Side-chain replacements in an antibody Fv against a clostridial LpdD-like protein

The target is an LpdD-like chaperone-like domain-containing protein from Clostridia, and the sequence used may be one domain of it.

Target sequence: METDNFWEIKKKLTFTEICVEVRRLGDDYHILVSGGECPHIGCTVLAIPRPSLDGSGKMSSTASVLNVTGHKDEEVCRYLAEKVSAGKKTTVVCTGGIHMDGITKEQIAEIVEAMRIIAGEIVDK

Starting Fv: VH: QVQLVQSGAEVKKPGSSVKVSCKASGYTLSNYFTHWVRQAPGQGLEWIGWILQFFNLIEYNEKFKGKATITADESTNTAYMELSSLRSEDTAVYYCARLTSDSEDQYWGQGTLVTVSS VL: DIQMTQSPSTLSASVGDRVTITCRSSQSLSYGNSKNFLEWYQQKPGKAPKLLIYKASNLASGVPARFSGSGSGTEFTLTISSLQPDDFATYYCFQNLYDTSTFGQGTKVEVK

A model of the two together, with the target as the first chain:
């Protein structure tokens, strides 16, 4: 079920499928990420847009993080929240995680590329 | 136009440290594994370690733990490798490289000669 | 750590010879759908290594067809079907599958 305020993005990798559900709340975004054998809530990240501190005039964001599990879930959720918050210039919450126990460096690289593509799709929509 | 450009040659005394930089252009460095590799005069290639900044993951060859420190700065798109407590045996050309195992898309910096002599 | 052992360490050959270099890994480099994650590099003095072969048998762009790679699991071979003057160099096998990465010790191919 997709609408202007709710859609999902699925990316099939060689070892799993990543699903990102995007819900708009007014101008704001709530994003749920899942993937791997054991779907879970590993992290929740709130991102708020701000002008970049480097003086370039570009947008950036400030993130607050609530961790449940390890470092990698934080980095996934933070990446999506921060990129979408900066790109859409609005408040974003991203929660969830991707199960990554025992994966190879190539599988990690697939996840990084998928996160980059998914963030771009959300920002460009 | 992927390119890795390293800092210039260094001459160092034993016991000092050196920090070699590797600036990436044509791509976002934090999204890829960046490796450091050295080659002493007349010797083979020796892998030092890698960093994947996206996940803040770093791995070292056991031989270089405590000797090398690999970092990266996303804002300048630059990776760094610092060597401490330099000895004459650390004289080598040091390379940074973007390496993958699944494709031919691999890129090497030009190398940085570090010479350690009294 | 994964050990990578090349044979021979040095090889004397003439232009036109068939050259074979082997690489043994202490652990399997097979992963996924029968992919074998072994690379071959060529290096000439004063230059960065140049990729020849990736995933055991795939020829990199711009590499002459006289180069080929074969093998699986723990045993791999680089073959130069007819050695040319440009091929006198040092060759390295490389694994980048596991947490750490490993070069073989190198094989120097020199003029007979």
């Amino acid at each position: 079920m997709e609408t202007d305020n709710f859609w999902e993005i699925k990316k099939k990798l060689t070892f799993t499928e990543i699903c990102v559900e995007v819900r708009r709340l007014g101008d704001d975004y709530h994003i749920l990420v899942s993937g791997g054998e054991c779907p879970h809530i590993g992290c929740t990240v709130l991102a708020i847009p701000r002008p970049s501190l480097d003086g370039s005039g570009k947008m950036s964001s400030t993130a607050s993080v609530l961790n449940v599990t390890g470092h990698k879930d934080e980095e996934v959720c933070r990446y999506l929240a921060e990129k979408v918050s900066a790109g859409k210039k609005t408040t974003v919450v991203c929660t969830g995680g991707i199960h990554m126990d025992g994966i190879t460096k190539e599988q990690i690289a697939e996840i990084v590329e998928a996160m980059r593509i998914i963030a771009g799709e959300i920002v460009d929509k | 136009q992927v390119q890795l450009v390293q800092s210039g040659a260094e001459v160092k005394k034993p016991g000092s440290s050196v920090k070699v930089s590797c600036k990436a252009s044509g791509y976002t460095l934090s999204n890829y594994f960046t490796h450091w590799v050295r080659q002493a005069p007349g010797q083979g290639l020796e892998w030092i370690g890698w960093i994947l900044q996206f996940f803040n993951l770093i791995e070292y060859n056991e031989k270089f733990k405590g000797k090398a420190t690999i970092t990266a700065d996303e804002s300048t798109n630059t990776a760094y490798m610092e060597l401490s407590s330099l000895r004459s045996e650390d004289t080598a050309v040091y390379y940074c490289a973007r390496l993958t195992s699944d494709s031919e898309d691999q890129y090497w910096g030009q190398g940085t000669l570090v010479t350690v002599s009294s | 750590d994964i050990q990578m052992t090349q044979s021979p360490s040095t090889l004397s050959a003439s232009v036109g010879d068939r050259v074979t270099i082997t690489c043994r890994s202490s652990q399997s480099l097979s992963y996924g759908n029968s992919k074998n994650f072994l690379e071959w590099y060529q290096q000439k003095p004063g230059k960065a290594p140049k990729l020849l072969i990736y995933k055991a048998s795939n020829l990199a762009s711009g590499v002459p067809a006289r180069f080929s790679g074969s093998g699986s699991g723990t045993e791999f071979t680089l073959t130069i079907s007819s050695l040319q003057p440009d091929d006198f160099a040092t060759y390295y096998c490389f694994q980048n599958l596991y947490d750490t990465s490993t070069f073989g010790q190198g094989t120097k191919v020199e003029v007979k």

The site comprised a helical stretch around K72, E75 and Y79, a loop including M100 and T104, and a helix running from K105 to R116. Binder residues carry HC (heavy chain) or LC (light chain), and unprefixed residues belong to the target. Numbering is sequential along each chain. All structures and binding effects are computed estimates that only experiments could confirm. Each candidate was built on and compared with the best design so far, called the template.

LC L97F, in CDR-L3, was predicted to bind much more weakly. The leucine had only grazed T104 and K105, and the phenylalanine variant could not be placed reliably on the target. There may have been too little room for a ring.

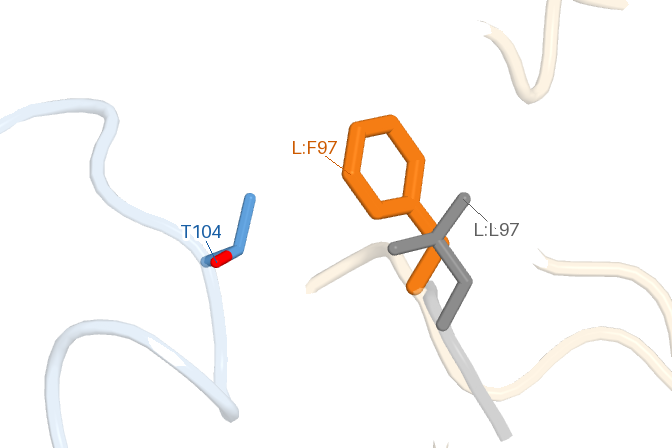
LC L97F is shown beside T104, with the old side chain gray, the new one orange and target residues blue. Dashes in these pictures mark polar contacts in a single prediction; the discussion ignores those that don't recur across predictions.

With HC N31Y, in CDR-H1, predicted binding became tighter. The asparagine had rested against V112, while the tyrosine reached R116 as well. An aromatic ring can cover both a valine and the long stem of an arginine, which probably explained the gain. This candidate became the template.

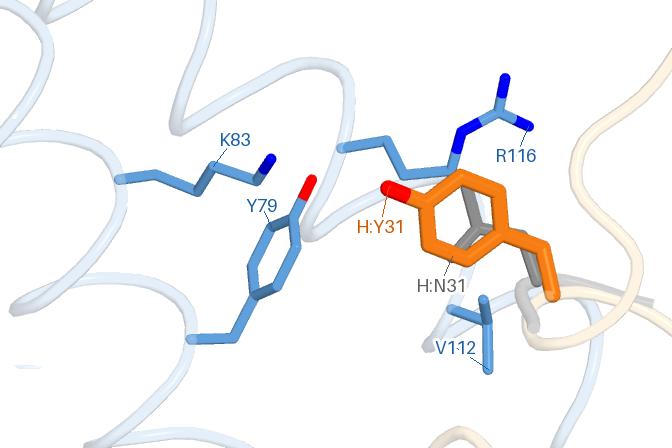
HC N31Y is shown with Y79, K83, V112 and R116.

A candidate combining HC F33Y, HC L57Q, HC S101G and LC N96Y was predicted to bind far more weakly. In the template, HC F33 and LC N96 had engaged K105, HC L57 had lain against K72, and HC S101 had hydrogen-bonded to E106. No dependable complex emerged, and no single replacement could be blamed.

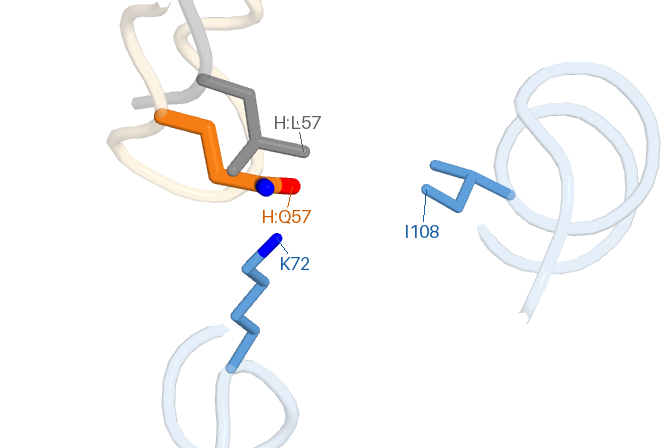
HC L57Q is shown with K72 and I108.

LC N33D, in CDR-L1, left predicted binding about the same, and the template stayed. Neither side chain touched the target consistently. Elsewhere, LC Y98 met T104 and HC F55 lost its backbone hydrogen bond to H71, with no evident net cost.

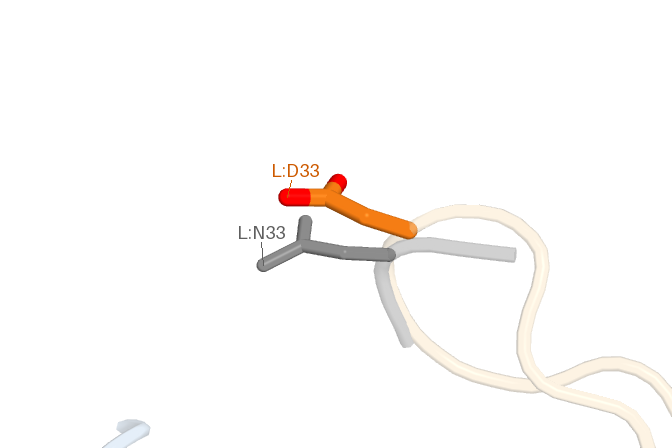
LC N33D is shown with no target residue close enough to draw.

Together, HC Y31D, F54K, T100S and S101N were predicted to bind much more weakly. The charged residues at HC 31 and 54 gave up the rings' contacts with Y79, V112, M115 and R116, a largely hydrophobic patch apart from the arginine's tip. The CDR-H3 replacements lost hydrogen bonds to E106. The Fv shifted and HC F55 moved toward Y79 and M115, apparently without compensating.

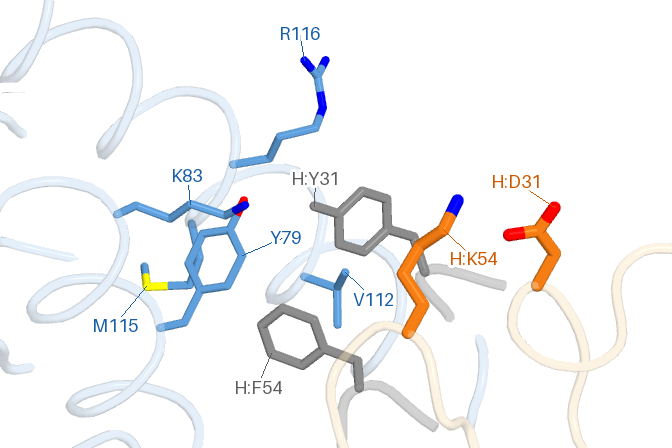
HC F54K and Y31D are shown with Y79, K83, V112, M115 and R116.

For LC F37Y, in CDR-L1, predicted binding was essentially unchanged. Neither ring made lasting contact, so the added hydroxyl seemed to have no target partner. The template kept phenylalanine.

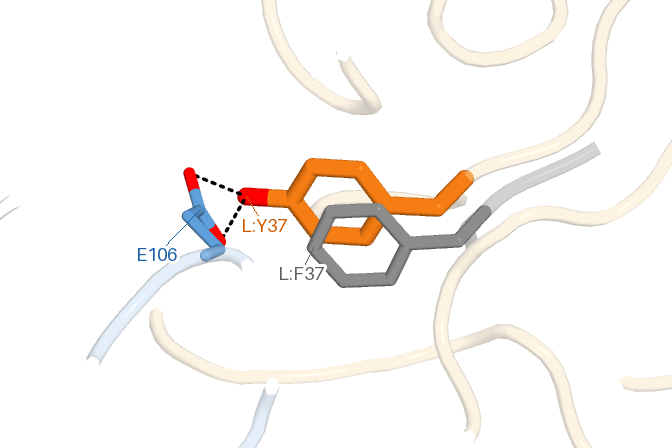
LC F37Y is shown with E106.

HC Y32N with LC Y31L, N96H and D99N gave a candidate predicted to bind far more weakly. HC 32 lost a hydrogen bond to R116, and LC 31, whose ring had covered T104 and Q107, now just brushed T104. LC H96 still made a backbone hydrogen bond to K105, and LC 99 remained marginal. Losing both tyrosines was a plausible cause, though neither was tested alone.

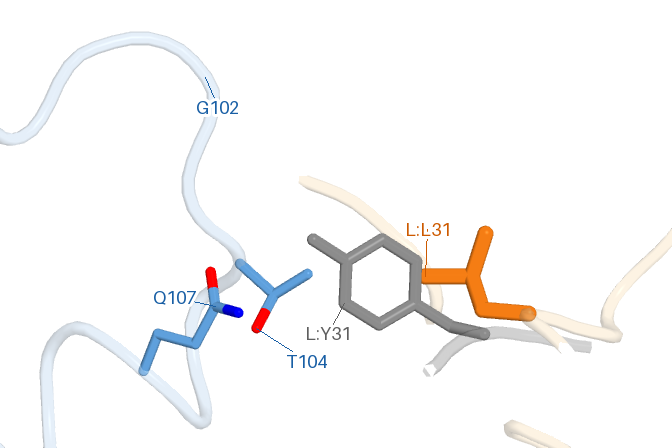
LC Y31L is shown with G102, T104 and Q107.

The combination of HC Y31F, HC F55S, HC D102F and LC L97W was predicted to bind much more weakly. It yielded no trustworthy structure. Among other changes, it removed the CDR-H2 ring that had nestled among V76, M100, I108, I111 and V112, and enlarged LC 97 beside T104. Either could have been disruptive.

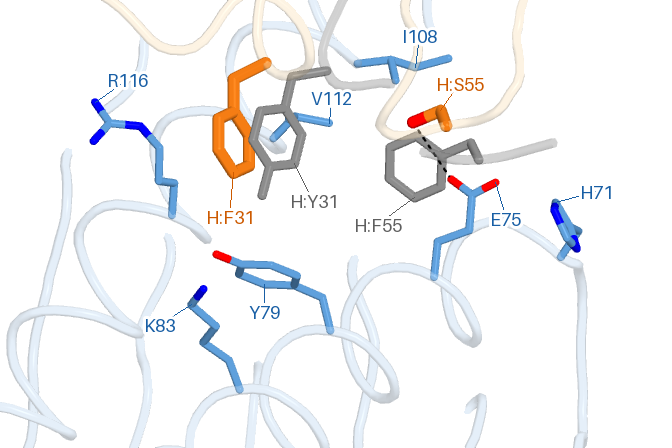
HC F55S and Y31F are shown with H71, E75, Y79, K83, I108, V112 and R116.

HC D102R, in CDR-H3, was predicted to bind more weakly. The aspartate had sat close to the like-charged E106, so reversing the charge might have helped. Yet the arginine merely lay against E106 without forming a salt bridge, and the contacts did not explain the loss.

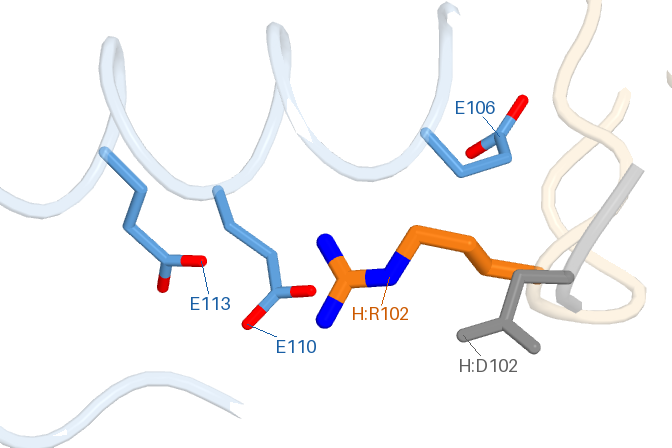
HC D102R is shown with E106, E110 and E113.

Predicted binding fell sharply with HC F33H, in CDR-H1. The phenylalanine had pressed against K105, whereas the histidine variant found no convincing placement. A smaller, more polar ring was probably a poorer partner for the lysine's hydrocarbon stem.

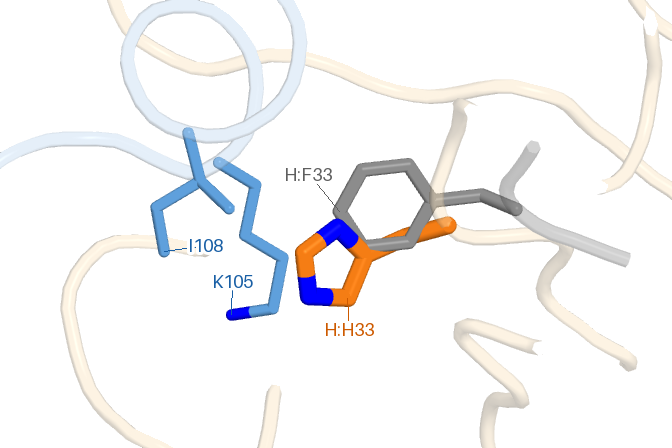
HC F33H is shown with K105 and I108.

HC F33L and F55E, joined by LC L97T and Y98D, were predicted to bind far more weakly. The modelled complex was too uncertain to read. The candidate altered residues around K105 and put a carboxylate where HC F55 had faced hydrophobic residues and the acidic E75. These effects could not be separated.

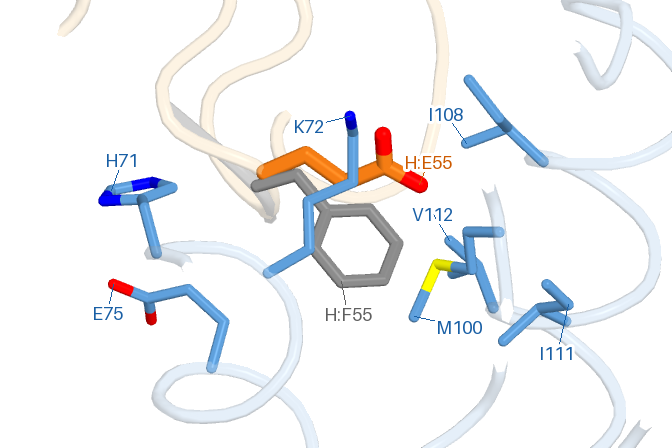
HC F55E, laid onto the template's pose, is shown with H71, K72, E75, M100, I108, I111 and V112.

A candidate carrying HC Y31N, HC F54P, HC T100D and LC Y31H was predicted to bind more weakly. HC 31 and 54 kept only faint contact around Y79 and V112, HC 100 lost its hydrogen bond to E106, and LC 31 held T104 but not Q107. Contact thinned across the site, probably at a cumulative cost.

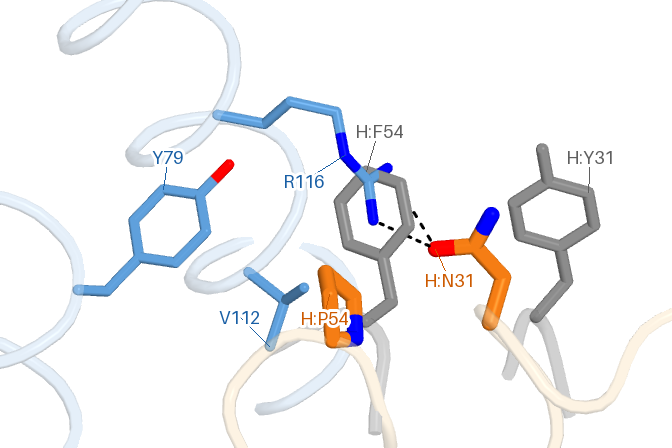
HC F54P and Y31N are shown with Y79, V112 and R116, with the old binder laid onto the new pose.

On its own, HC L57N, in CDR-H2, was predicted to bind much more weakly. Leucine had lain firmly against K72, while asparagine only skimmed K72 and I108. HC F55 also lost its bond to H71, but that loss had been tolerated with LC N33D, so reduced hydrophobic contact was the likelier cause.

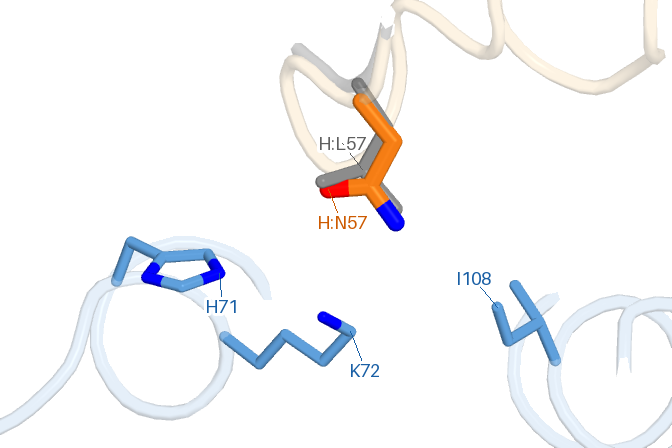
HC L57N is shown with H71, K72 and I108.

HC F55S alone was predicted to bind far more weakly. The phenylalanine had filled the hollow lined by V76, M100, I108, I111 and V112, and with serine no reliable complex formed. The ring therefore appeared to be an anchor, and its removal could by itself have accounted for the earlier result with HC F55S.

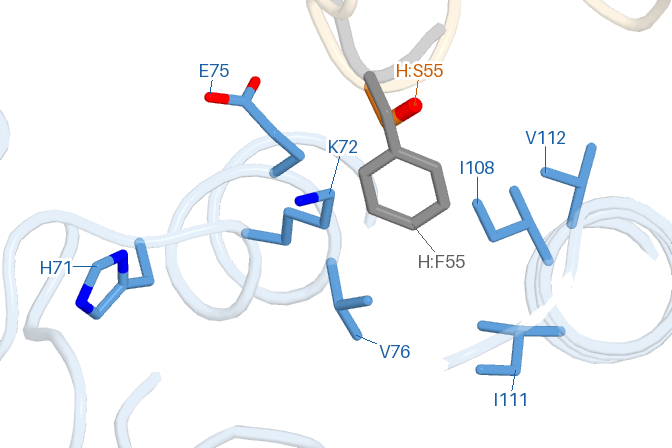
HC F55S is shown with H71, K72, E75, V76, I108, I111 and V112.

HC F54V, in CDR-H2, was predicted to bind more tightly. Valine kept the contacts with Y79 and V112 but gave up M115, and HC F55 let go of H71, K72 and I108. In exchange, HC L57 reached I108, LC Y98 met T104, and LC L97 formed a backbone-to-backbone hydrogen bond with K105. The smaller hydrophobic residue may have let the whole Fv seat better. This became the template.

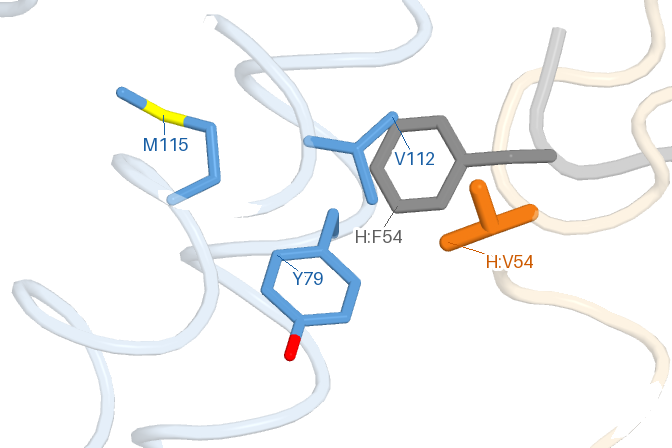
HC F54V is shown with Y79, V112 and M115.

With HC N56H, HC L57M, HC D102G and LC N33D together, predicted binding tightened. Histidine kept the hydrogen bond to E75 and added contact with R78, while methionine preserved contact with K72 and I108. Glycine removed the negative charge beside E106, and LC D33 stayed off the target. E106 lost its bonds to HC S101 but gained salt bridges to LC K35 and LC K55 and contact with LC F37. Removing the aspartate may have allowed that exchange, though no replacement could be credited individually. All four were carried forward.

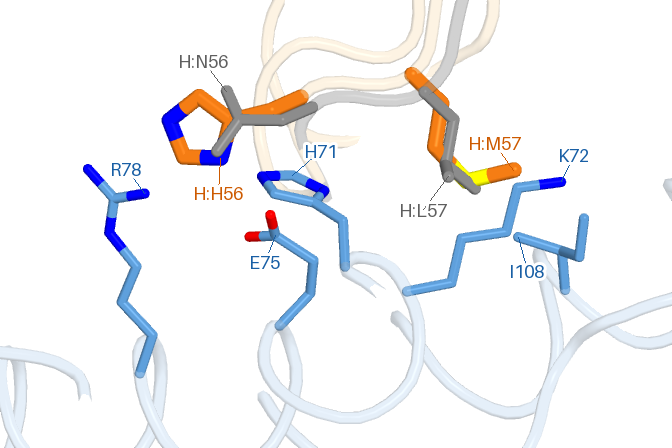
HC N56H and L57M are shown with H71, K72, E75, R78 and I108.

That candidate was the best overall, with a confidently modelled interface, and was predicted to bind far more tightly than the start. It carried HC N31Y, F54V, N56H, L57M and D102G, plus LC N33D.

Final Fv: VH: QVQLVQSGAEVKKPGSSVKVSCKASGYTLSYYFTHWVRQAPGQGLEWIGWILQVFHMIEYNEKFKGKATITADESTNTAYMELSSLRSEDTAVYYCARLTSGSEDQYWGQGTLVTVSS VL: DIQMTQSPSTLSASVGDRVTITCRSSQSLSYGDSKNFLEWYQQKPGKAPKLLIYKASNLASGVPARFSGSGSGTEFTLTISSLQPDDFATYYCFQNLYDTSTFGQGTKVEVK

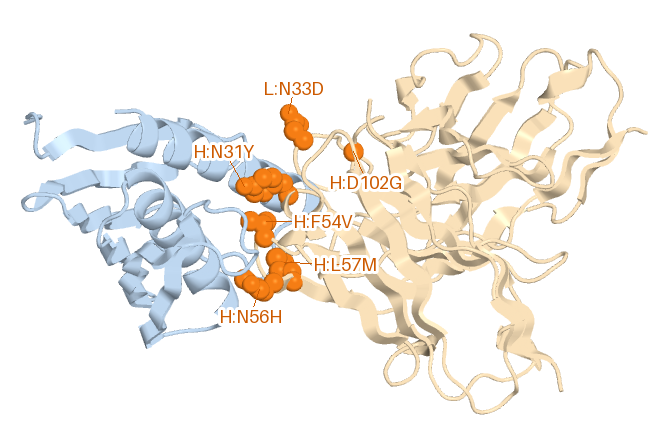
The final complex is shown with the target pale blue, the binder pale orange and the side chains that differ from the start as orange spheres.

For this target, the predictions favored a hydrophobic core: phenylalanine at HC 55 among V76, M100, I111 and V112, valine at HC 54 against Y79 and V112, and leucine or methionine at HC 57 across K72 and I108. Tyrosine suited HC 31, covering V112 and R116 and finally hydrogen-bonding to Y79. K105 was held by the rings of HC F33 and W50 and by hydrogen bonds from CDR-L3, with LC Y31 on T104 and Q107 nearby. The best model gave E75 a hydrogen-bonding partner at HC 56, and paired E106 with light-chain lysines while leaving HC 102 small and neutral. The predictions argued against small polar residues at HC 55 or 57, histidine at HC 33, an aromatic ring at LC 97 and arginine at HC 102.